# Fitting an antibody to the helical face of an anti-sigma factor antagonist

How does an antibody cover a greasy patch without stranding the polar groups around it? That is the problem posed by this anti-sigma factor antagonist from Actinomycetes, or possibly one domain of it. Its helices present isoleucine and methionine side chains, bordered by charged and hydrogen-bonding residues. Every structure and binding outcome here comes from computational prediction, and none is measured.

Target sequence: MIFRVLSGTSPARPGEVPVVQVTGELDFHNAARLREALVAIHVDSGKGLVLDLSELTYCDSTGITVLIGVHQRAEAAGGRLVLAAMNTELSRTFAMIGLDQIFSTEPSVEGAVERLESAG

Starting antibody Fv: VH: QVQLQQPGAELVKPGASVKMSCKASGYTEDIVRYTWVKQRPGQGLEWIGDILSLIGLTNYNEKFKSKATLTVDTSSSTAYMQLRSLTSEDSAVYYCARLELRFGKFLKIMAYWGQGTSVTVSS VL: DIVLTQSPVSLAVSLGQRATISCRASESIDPDLGGQFYWYQQKPGQAPKLLIYRTSNLQSGIPARFSGSGSRTDFTLTIHPVEADDVATYYCQQKGGRAKTFGGGTKLEIK

Computed backbone of the complex, before any changes:
Amino acid sequence: MIFRVLSGTSPARPGEVPVVQVTGELDFHNAARLREALVAIHVDSGKGLVLDLSELTYCDSTGITVLIGVHQRAEAAGGRLVLAAMNTELSRTFAMIGLDQIFSTEPSVEGAVERLESAG
Amino acid sequence: QVQLQQPGAELVKPGASVKMSCKASGYTEDIVRYTWVKQRPGQGLEWIGDILSLIGLTNYNEKFKSKATLTVDTSSSTAYMQLRSLTSEDSAVYYCARLELRFGKFLKIMAYWGQGTSVTVSS
Amino acid sequence: DIVLTQSPVSLAVSLGQRATISCRASESIDPDLGGQFYWYQQKPGQAPKLLIYRTSNLQSGIPARFSGSGSRTDFTLTIHPVEADDVATYYCQQKGGRAKTFGGGTKLEIK
Repeated sequence: MIFRVLSGTSPARPGEVPVVQVTGELDFHNAARLREALVAIHVDSGKGLVLDLSELTYCDSTGITVLIGVHQRAEAAGGRLVLAAMNTELSRTFAMIGLDQIFSTEPSVEGAVERLESAG
Repeated sequence: QVQLQQPGAELVKPGASVKMSCKASGYTEDIVRYTWVKQRPGQGLEWIGDILSLIGLTNYNEKFKSKATLTVDTSSSTAYMQLRSLTSEDSAVYYCARLELRFGKFLKIMAYWGQGTSVTVSS
Repeated sequence: DIVLTQSPVSLAVSLGQRATISCRASESIDPDLGGQFYWYQQKPGQAPKLLIYRTSNLQSGIPARFSGSGSRTDFTLTIHPVEADDVATYYCQQKGGRAKTFGGGTKLEIK
């Protein structure tokens, strides 16, 4: 699976919650690319961020470490990271290790955006 | 293979505090959750709380929230539990467990247990 | 907190026979909400050992004569055939909300 990071809409409009789609396998080979892409989207602006994981098929510990770092940066900026549309197996794996205690999750991208917009 | 070392015994006085360690050896760079469990003599298992290694996020059993403090030192791969205001009801064996993600063809979770620290609170 | 009630409290089984241990949860354990269910074995003087994770998945290194099943509020550990090495206390555990809880344990002895 080819790893890709795609913005949900190009470009994010002022006042809109950014949405970034992650496709394929997030692992040690490409985790740094995700980190760099998310910095470029201004997660630090305090608006929060939705990661669309509907096309994410695999995630290793390096990928999870990047997600934790993004979460911490969003929180420090007064925003929040929401993980949207994880497949059932990935969601169960996150729950087994306790990552559901760290990340806000929503079953859909639309719900995740709504959650962040309503928090204002 | 990960091994967890806990001190075998701690003898403490009522009202004091004790801080016990759970040191992981072997390959240790993954995302991990340390869990602490109490077992009084002849009794079942009781969950105290857990801590995620990278950010120190804790989750406590409400019963132990004022009794226990969990910390982790990721540079030494060591988890700690401090028990305070000790009474005879705190005399028990305290186990640490470590849950790790293992990656391969399928994502797996691995569970490792320490041998326990026997805490005796005596006047 | 979700209370887990194990039955029986103790069980004596002849070698080669089937042992069945039940665990009932006071609230449904829903995997879609992050709920998880585990079984542990503990021999005297030893730490607990994970046997089964996510209800029915056998942990690496555990013999196939152990199996788990169940859903929602009713969960079962089955040992067949029972061997002398299986003398232990067995505990169920759930992760259903924020609090994790254990069942009270079931002692297995050879008859």

Numbering is sequential along each chain, and VH and VL mark the antibody's residues. At the start, VH CDR-H2 lies against target Ile68, Gln101 and Ile102. CDR-H3 reaches from the target's Tyr58–Ser61 stretch across Thr93, Met96 and Ile97, while VL meets the helix running from Glu89 to Met96. Each design is compared with the baseline, the best design up to that point.

## The loops around the site

Which binds the target more tightly, the VH G56N design or the baseline? Neither: the predictions are about level, so the baseline stays. This CDR-H2 position makes no steady target contact as glycine or as asparagine, so the added amide has no partner there. VH Leu99 picks up contact with target Met96, to no evident benefit.

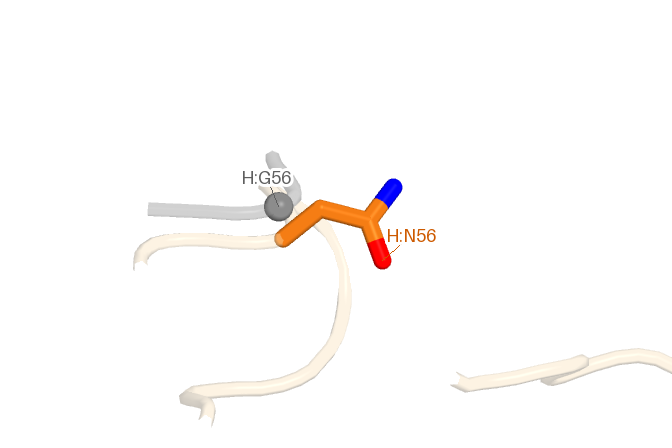
VH G56N has no target residue near enough to draw; close-ups show the old side chain in gray, the new one in orange and target residues in blue. Here and below, any dashes link polar atoms that lie close in one sampled model; the text counts only contacts that most of the models share.

Does VH G104K leave the target more firmly bound? No, less firmly in the prediction, and the mutation is dropped. VH Gly104 in CDR-H3 only grazes target Tyr58, and with lysine the complex has no reliable modelled arrangement. The loop may need glycine's backbone freedom or lack room for a long, charged side chain.

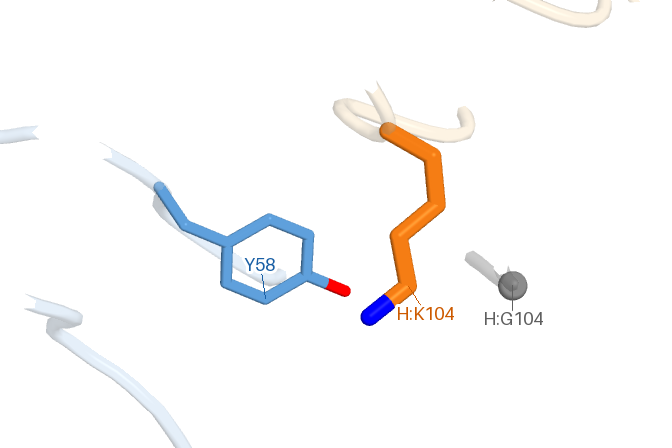
VH G104K is laid onto the earlier design's pose, beside target Tyr58.

Is there any binding penalty from VL P31D? None; it is a predicted bonus, and this design becomes the baseline. Neither proline nor aspartate at this CDR-L1 position touches the target steadily, although VH Leu99 now rests against target Ile97. The local contacts do not explain the gain. A freer loop or a longer-range attraction to target Arg92 is possible.

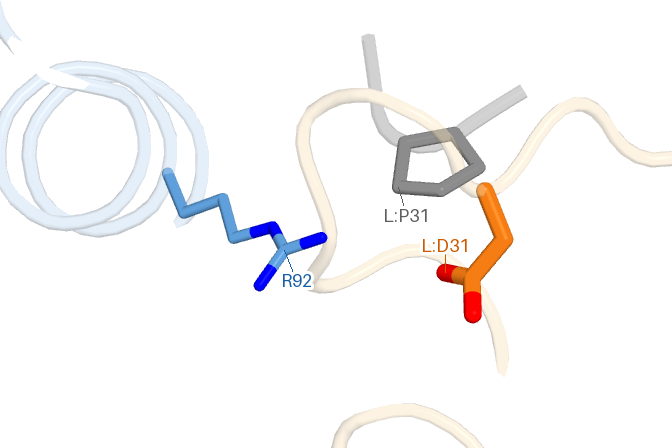
VL P31D is shown with target Arg92.

## The VH loops over the target's helices

Set VH L101M beside the baseline: which holds the target more tightly? The baseline does, by a large predicted margin, and it stays. VH Leu101 in CDR-H3 packs against target Thr93 and Ile97, whereas the methionine design finds no dependable pose. Both side chains are hydrophobic, so shape may be the issue, with unbranched, flexible methionine offering a less defined surface.

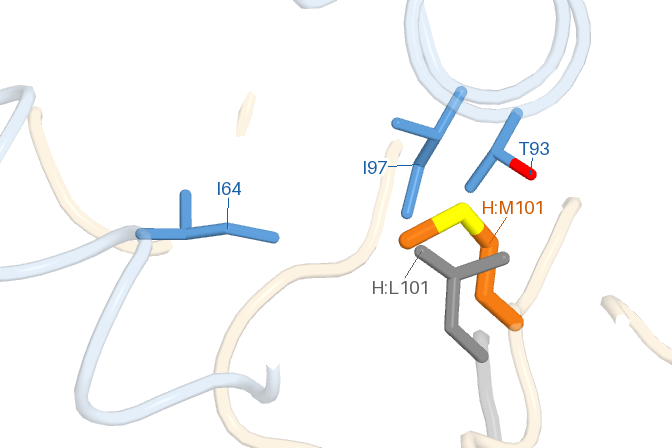
VH L101M is shown with target Ile64, Thr93 and Ile97.

Would VH N59L give a firmer hold? No, the modelled hold is weaker, and asparagine is retained. VH Asn59 in CDR-H2 hydrogen-bonds to target Gln101, which leucine merely brushes. The bond from VH Arg33 to the same glutamine also disappears. Leucine is similar in size but has no polar side-chain atoms, so it probably leaves the target's amide short of partners.

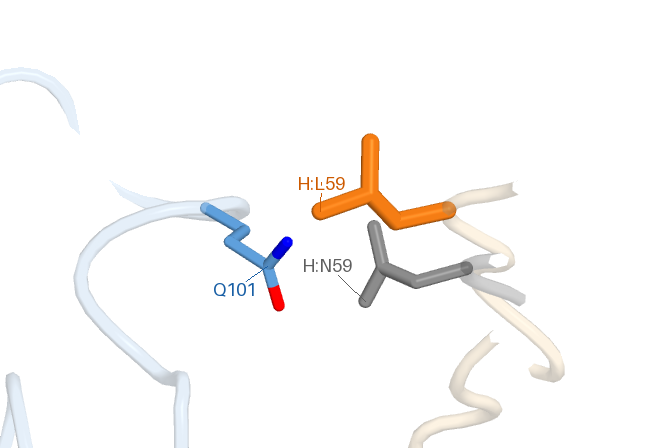
VH N59L is shown with target Gln101.

Does VH I55V+L101F carry a binding penalty? No, it brings a large predicted gain, and both mutations enter the baseline. In CDR-H2, VH Ile55 contacts target Ile102, while the smaller valine meets both Ile68 and Ile102. In CDR-H3, VH Phe101 keeps leucine's contact with target Ile97 and gives up Thr93.

Neighbors rearrange as well. VH Phe103 gains target Ile97 and loses Cys59, and VH Leu107 gains target Met96. VH Leu52 and Leu99 let go of target Ile102 and Ile97, respectively. A compact valine and a rigid ring may seat the loops better on the hydrophobic patch, but neither mutation is tested alone, so the credit belongs to the pair.

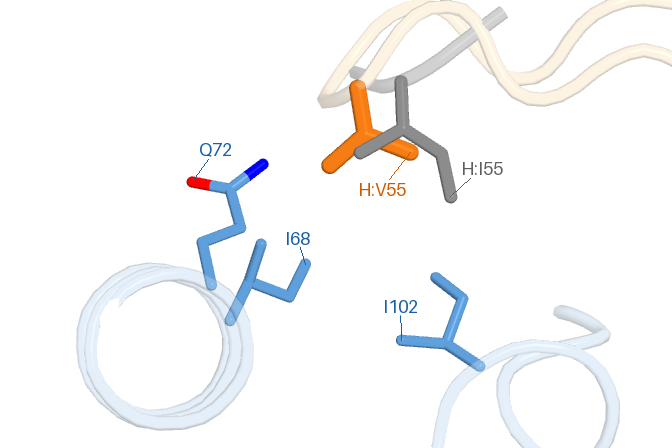
VH I55V is shown with target Ile68, Gln72 and Ile102.

Between VH E29A and the baseline, which is the tighter binder? They look equivalent in the model, and the mutation is not kept. Neither glutamate nor alanine at this CDR-H1 position has a steady target contact, so the charge seems dispensable. Next door, VH Asp30 gains a hydrogen bond to target Ser61 without changing the outcome.

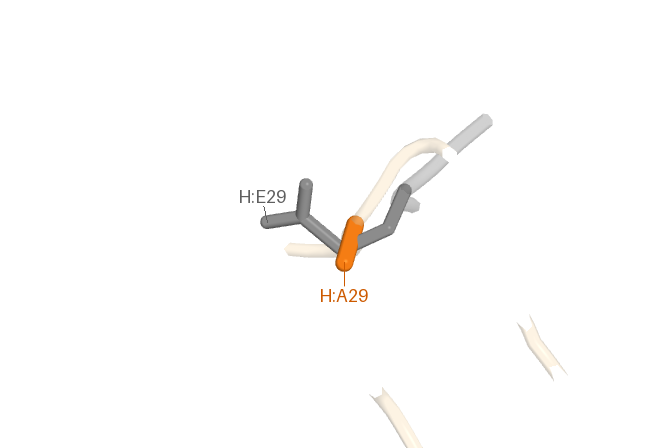
VH E29A is shown with no target residue close enough to draw.

## CDR-H3 beside target Asp60 and Ser61

Is the target held more firmly with VH R33N+F103N? No, far less firmly by prediction, and both mutations are discarded. VH Arg33 in CDR-H1 hydrogen-bonds to target Gln101 and the backbone of Ile97, while the shorter asparagine only skims Ile97. VH Phe103 lies against target Asp60, Ser61, Ile64 and Ile97, and its replacement makes no lasting contact.

The antibody shifts on the target, and VH Leu107 loses target Met96. Removing a polar anchor and a hydrophobic one together plausibly explains the loss, though their shares cannot be separated.

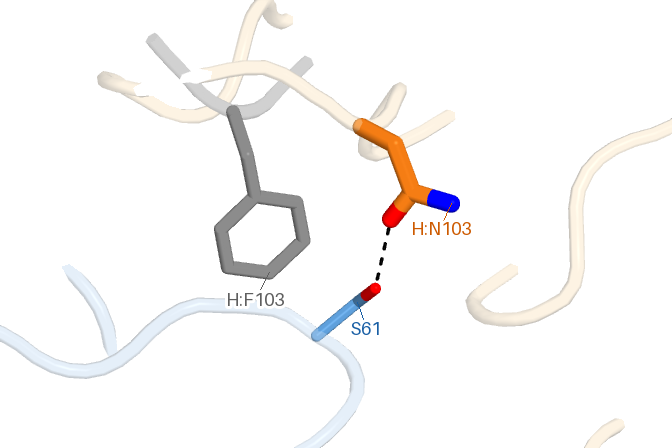
VH F103N is shown with target Ser61, with the old binder laid onto the new pose.

Any cost to binding from VH F103Y? Yes, a large predicted one, so phenylalanine stays. Tyrosine trades the contacts with target Asp60, Ser61, Ile64 and Ile97 for Tyr58, Cys59 and Thr93, and hydrogen-bonds through its backbone to Tyr58. VH Leu52 also regains target Ile102. The added hydroxyl may not fit where the ring sat, pulling it away from the two isoleucines, and the new contacts do not appear to compensate.

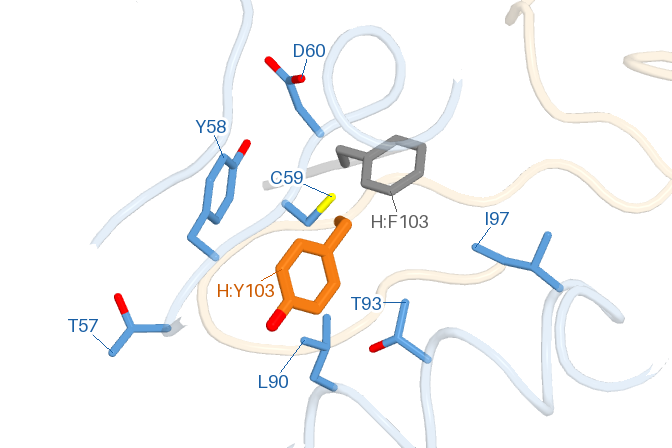
VH F103Y is shown with target residues including Tyr58, Cys59, Asp60, Thr93 and Ile97.

Which grips more tightly, VH F103G or the baseline? The baseline has the stronger predicted grip and is kept. Glycine retains none of the ring's steady contacts. VH Ile31, Phe101 and Lys105 pick up target Ile97, Met96 and Tyr58, respectively, while VH Leu107 and Ile109 lose Met96. The setback is smaller than with tyrosine, suggesting that neighbors can partly make up for a gap more easily than accommodate an ill-fitting polar group.

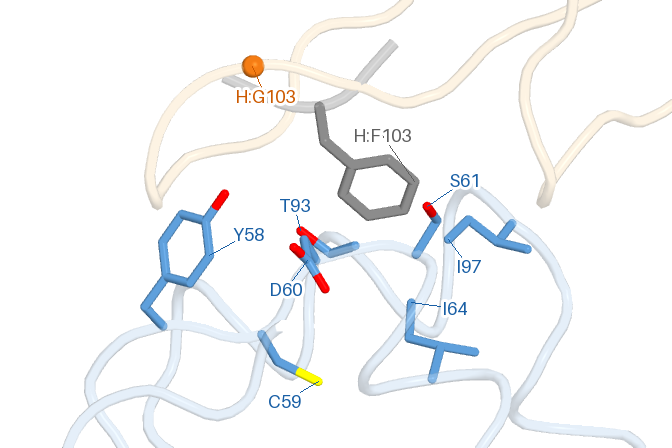
VH F103G is shown with target residues including Asp60, Ser61, Ile64 and Ile97.

Might VH F103D bind the target more firmly? No, the computed binding is far weaker, and the baseline stands. Aspartate hydrogen-bonds to the side chain and backbone of target Ser61, and VH Arg33 gains a bond to the backbone of target Met96. However, the ring's packing is gone, and the new negative charge sits close to target Asp60. Repulsion and lost hydrophobic cover probably outweigh those bonds.

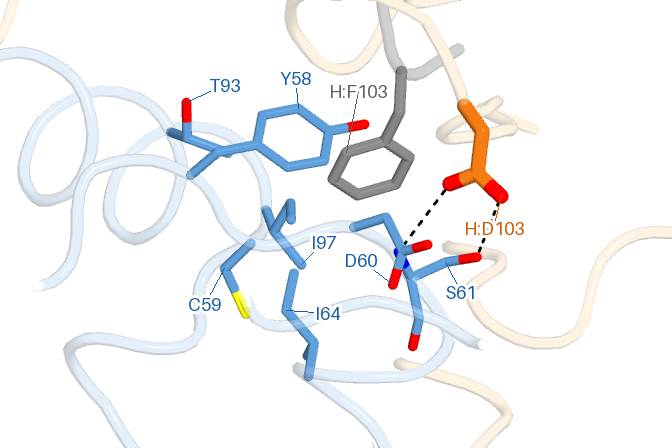
VH F103D is shown with target residues including Asp60, Ser61, Ile64 and Ile97.

## The rim of the interface

Does binding suffer with VH L57V+VL L33G? No penalty is predicted, and no bonus either, so neither mutation is adopted. VH Leu57 in CDR-H2 touches target Gln101 and Ile102, and valine keeps only Gln101. VL Leu33 in CDR-L1 lightly brushes target Ser91, Arg92, Ala95 and Met96, all out of glycine's steady reach. Meanwhile VL Arg54 gains a salt bridge to target Glu89. The lost contacts may be minor, or the bridge may offset them.

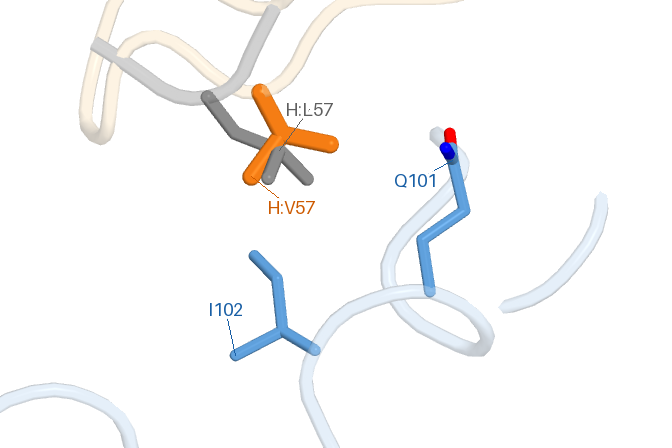
VH L57V is shown with target Gln101 and Ile102.

Compare VH L54I with the baseline: which binds more tightly? The VH L54I design is predicted to, and it becomes the baseline. Leucine at this CDR-H2 position makes only glancing contact with target Thr65 and Ile68, while isoleucine packs against both. The two are isomers, so moving the branch closer to the backbone probably gives a closer fit to this helix.

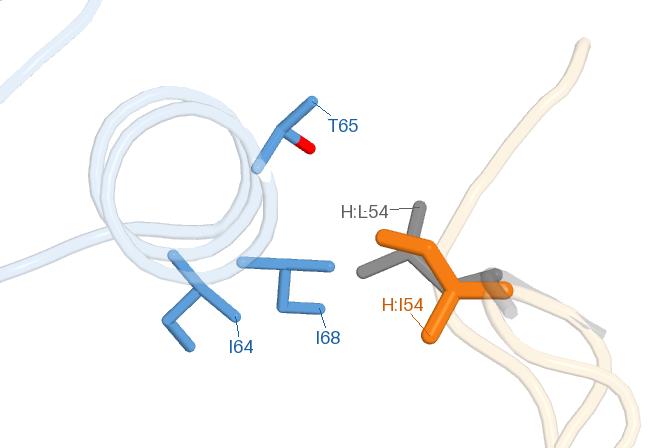
VH L54I is shown with target Ile64, Thr65 and Ile68.

Does VH F106G+VL K100Y make for firmer binding? No, the predicted binding is about as firm, and the pair is set aside. VH Phe106 in CDR-H3 hardly reaches target Glu89, and glycine has no steady contact. Neither lysine nor tyrosine at VL position 100, in CDR-L3, engages the target. Elsewhere VH Ile31 gains target Ile97, VL Gln36 bonds to the backbone of target Met96, and VH Ile109 loses Met96. Both mutated positions seem peripheral.

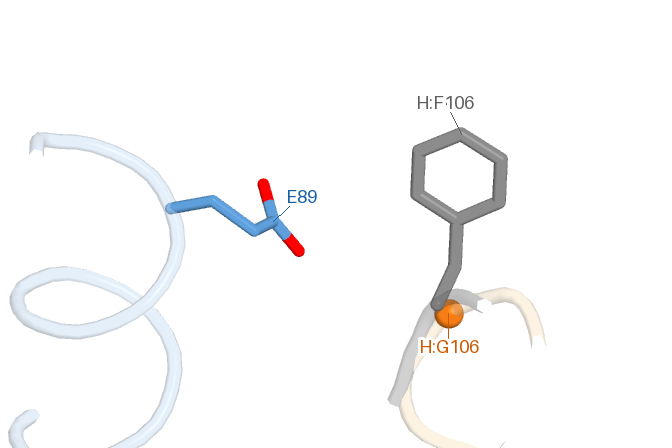
VH F106G is shown with target Glu89.

Is there a price for VL L33P? The model shows neither a cost nor a gain, and leucine stays. VL Leu33 has no steady contact in the current baseline, while proline rests on target Arg92 and Ala95. VH Arg33 also regains its hydrogen bond to target Gln101. The contacts do not explain the tie, though packing at this edge may simply be worth little.

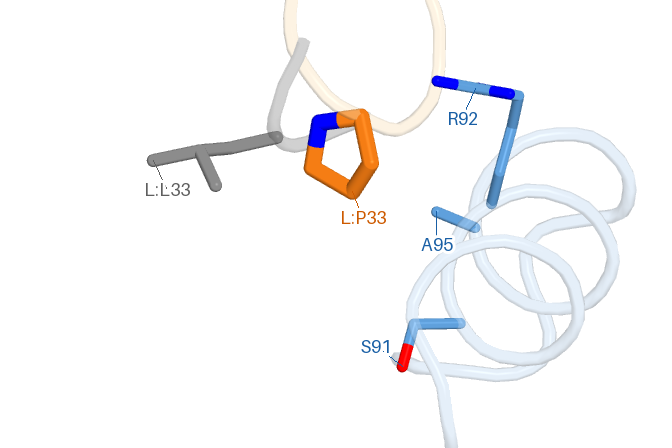
VL L33P is shown with target Ser91, Arg92 and Ala95.

Which is bound more tightly to the target, VH D30W+VL Y53W or the baseline? Neither has a clear predicted lead, so the baseline is unchanged. VH Asp30 in CDR-H1 has no steady contact, whereas tryptophan lies against target Ser61 and hydrogen-bonds to Thr65. In the VL framework, Trp53 packs against target Met96, which Tyr53 scarcely meets. VH Ile109 loses Met96, so the larger ring may just replace one contact with another.

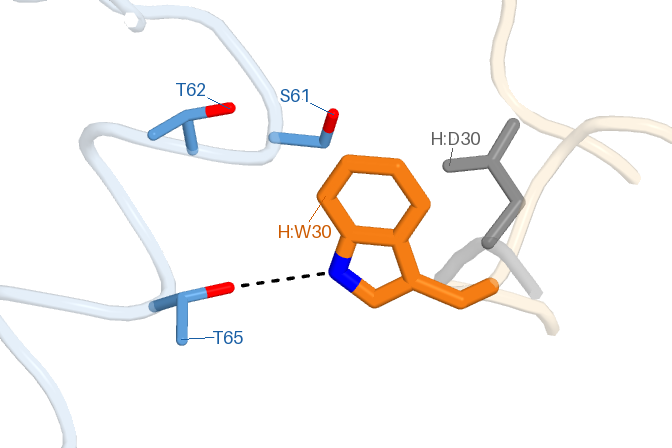
VH D30W is shown with target Ser61, Thr62 and Thr65.

## The whole interface

The best design overall carries VH L54I+I55V+L101F and VL P31D. It is predicted to bind far better than the starting antibody, with a confidently modelled interface.

Final sequence: VH: QVQLQQPGAELVKPGASVKMSCKASGYTEDIVRYTWVKQRPGQGLEWIGDILSIVGLTNYNEKFKSKATLTVDTSSSTAYMQLRSLTSEDSAVYYCARLEFRFGKFLKIMAYWGQGTSVTVSS VL: DIVLTQSPVSLAVSLGQRATISCRASESIDDDLGGQFYWYQQKPGQAPKLLIYRTSNLQSGIPARFSGSGSRTDFTLTIHPVEADDVATYYCQQKGGRAKTFGGGTKLEIK

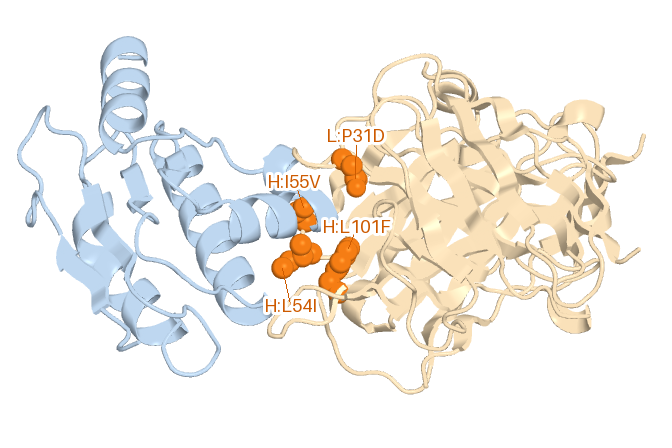
The final complex shows the target in pale blue, the binder in pale orange and the side chains that differ from the start as orange spheres.

So what does this target want from a binder? The predictions favor well-fitted hydrophobic side chains over target Ile64, Ile68, Met96, Ile97 and Ile102. VH Phe103 spans target Ile64 and Ile97 and outperforms every replacement tried. VH Phe101 adds a second ring on Ile97, while VH Leu107 and Ile109 cover Met96 and VH Ile31 meets Ser61 and Ile64. Around target Ile68, the favored side chains are compact and branched: VH Ile54 and Val55, with the valine supported only in combination with Phe101.

At the polar border, the predictions favor keeping VH Asn59 bonded to target Gln101 and, less certainly, VH Arg33 bonded to the backbone of target Ile97. They also prefer aspartate to proline at VL position 31, for reasons that remain unclear.

They disfavor a polar group or a gap at VH position 103, including negative charge beside target Asp60, as well as methionine at VH 101, lysine at VH 104 and leucine at VH 59. Extra contacts at the rim bring no predicted gain in several designs, so the fit over the hydrophobic patch deserves attention first.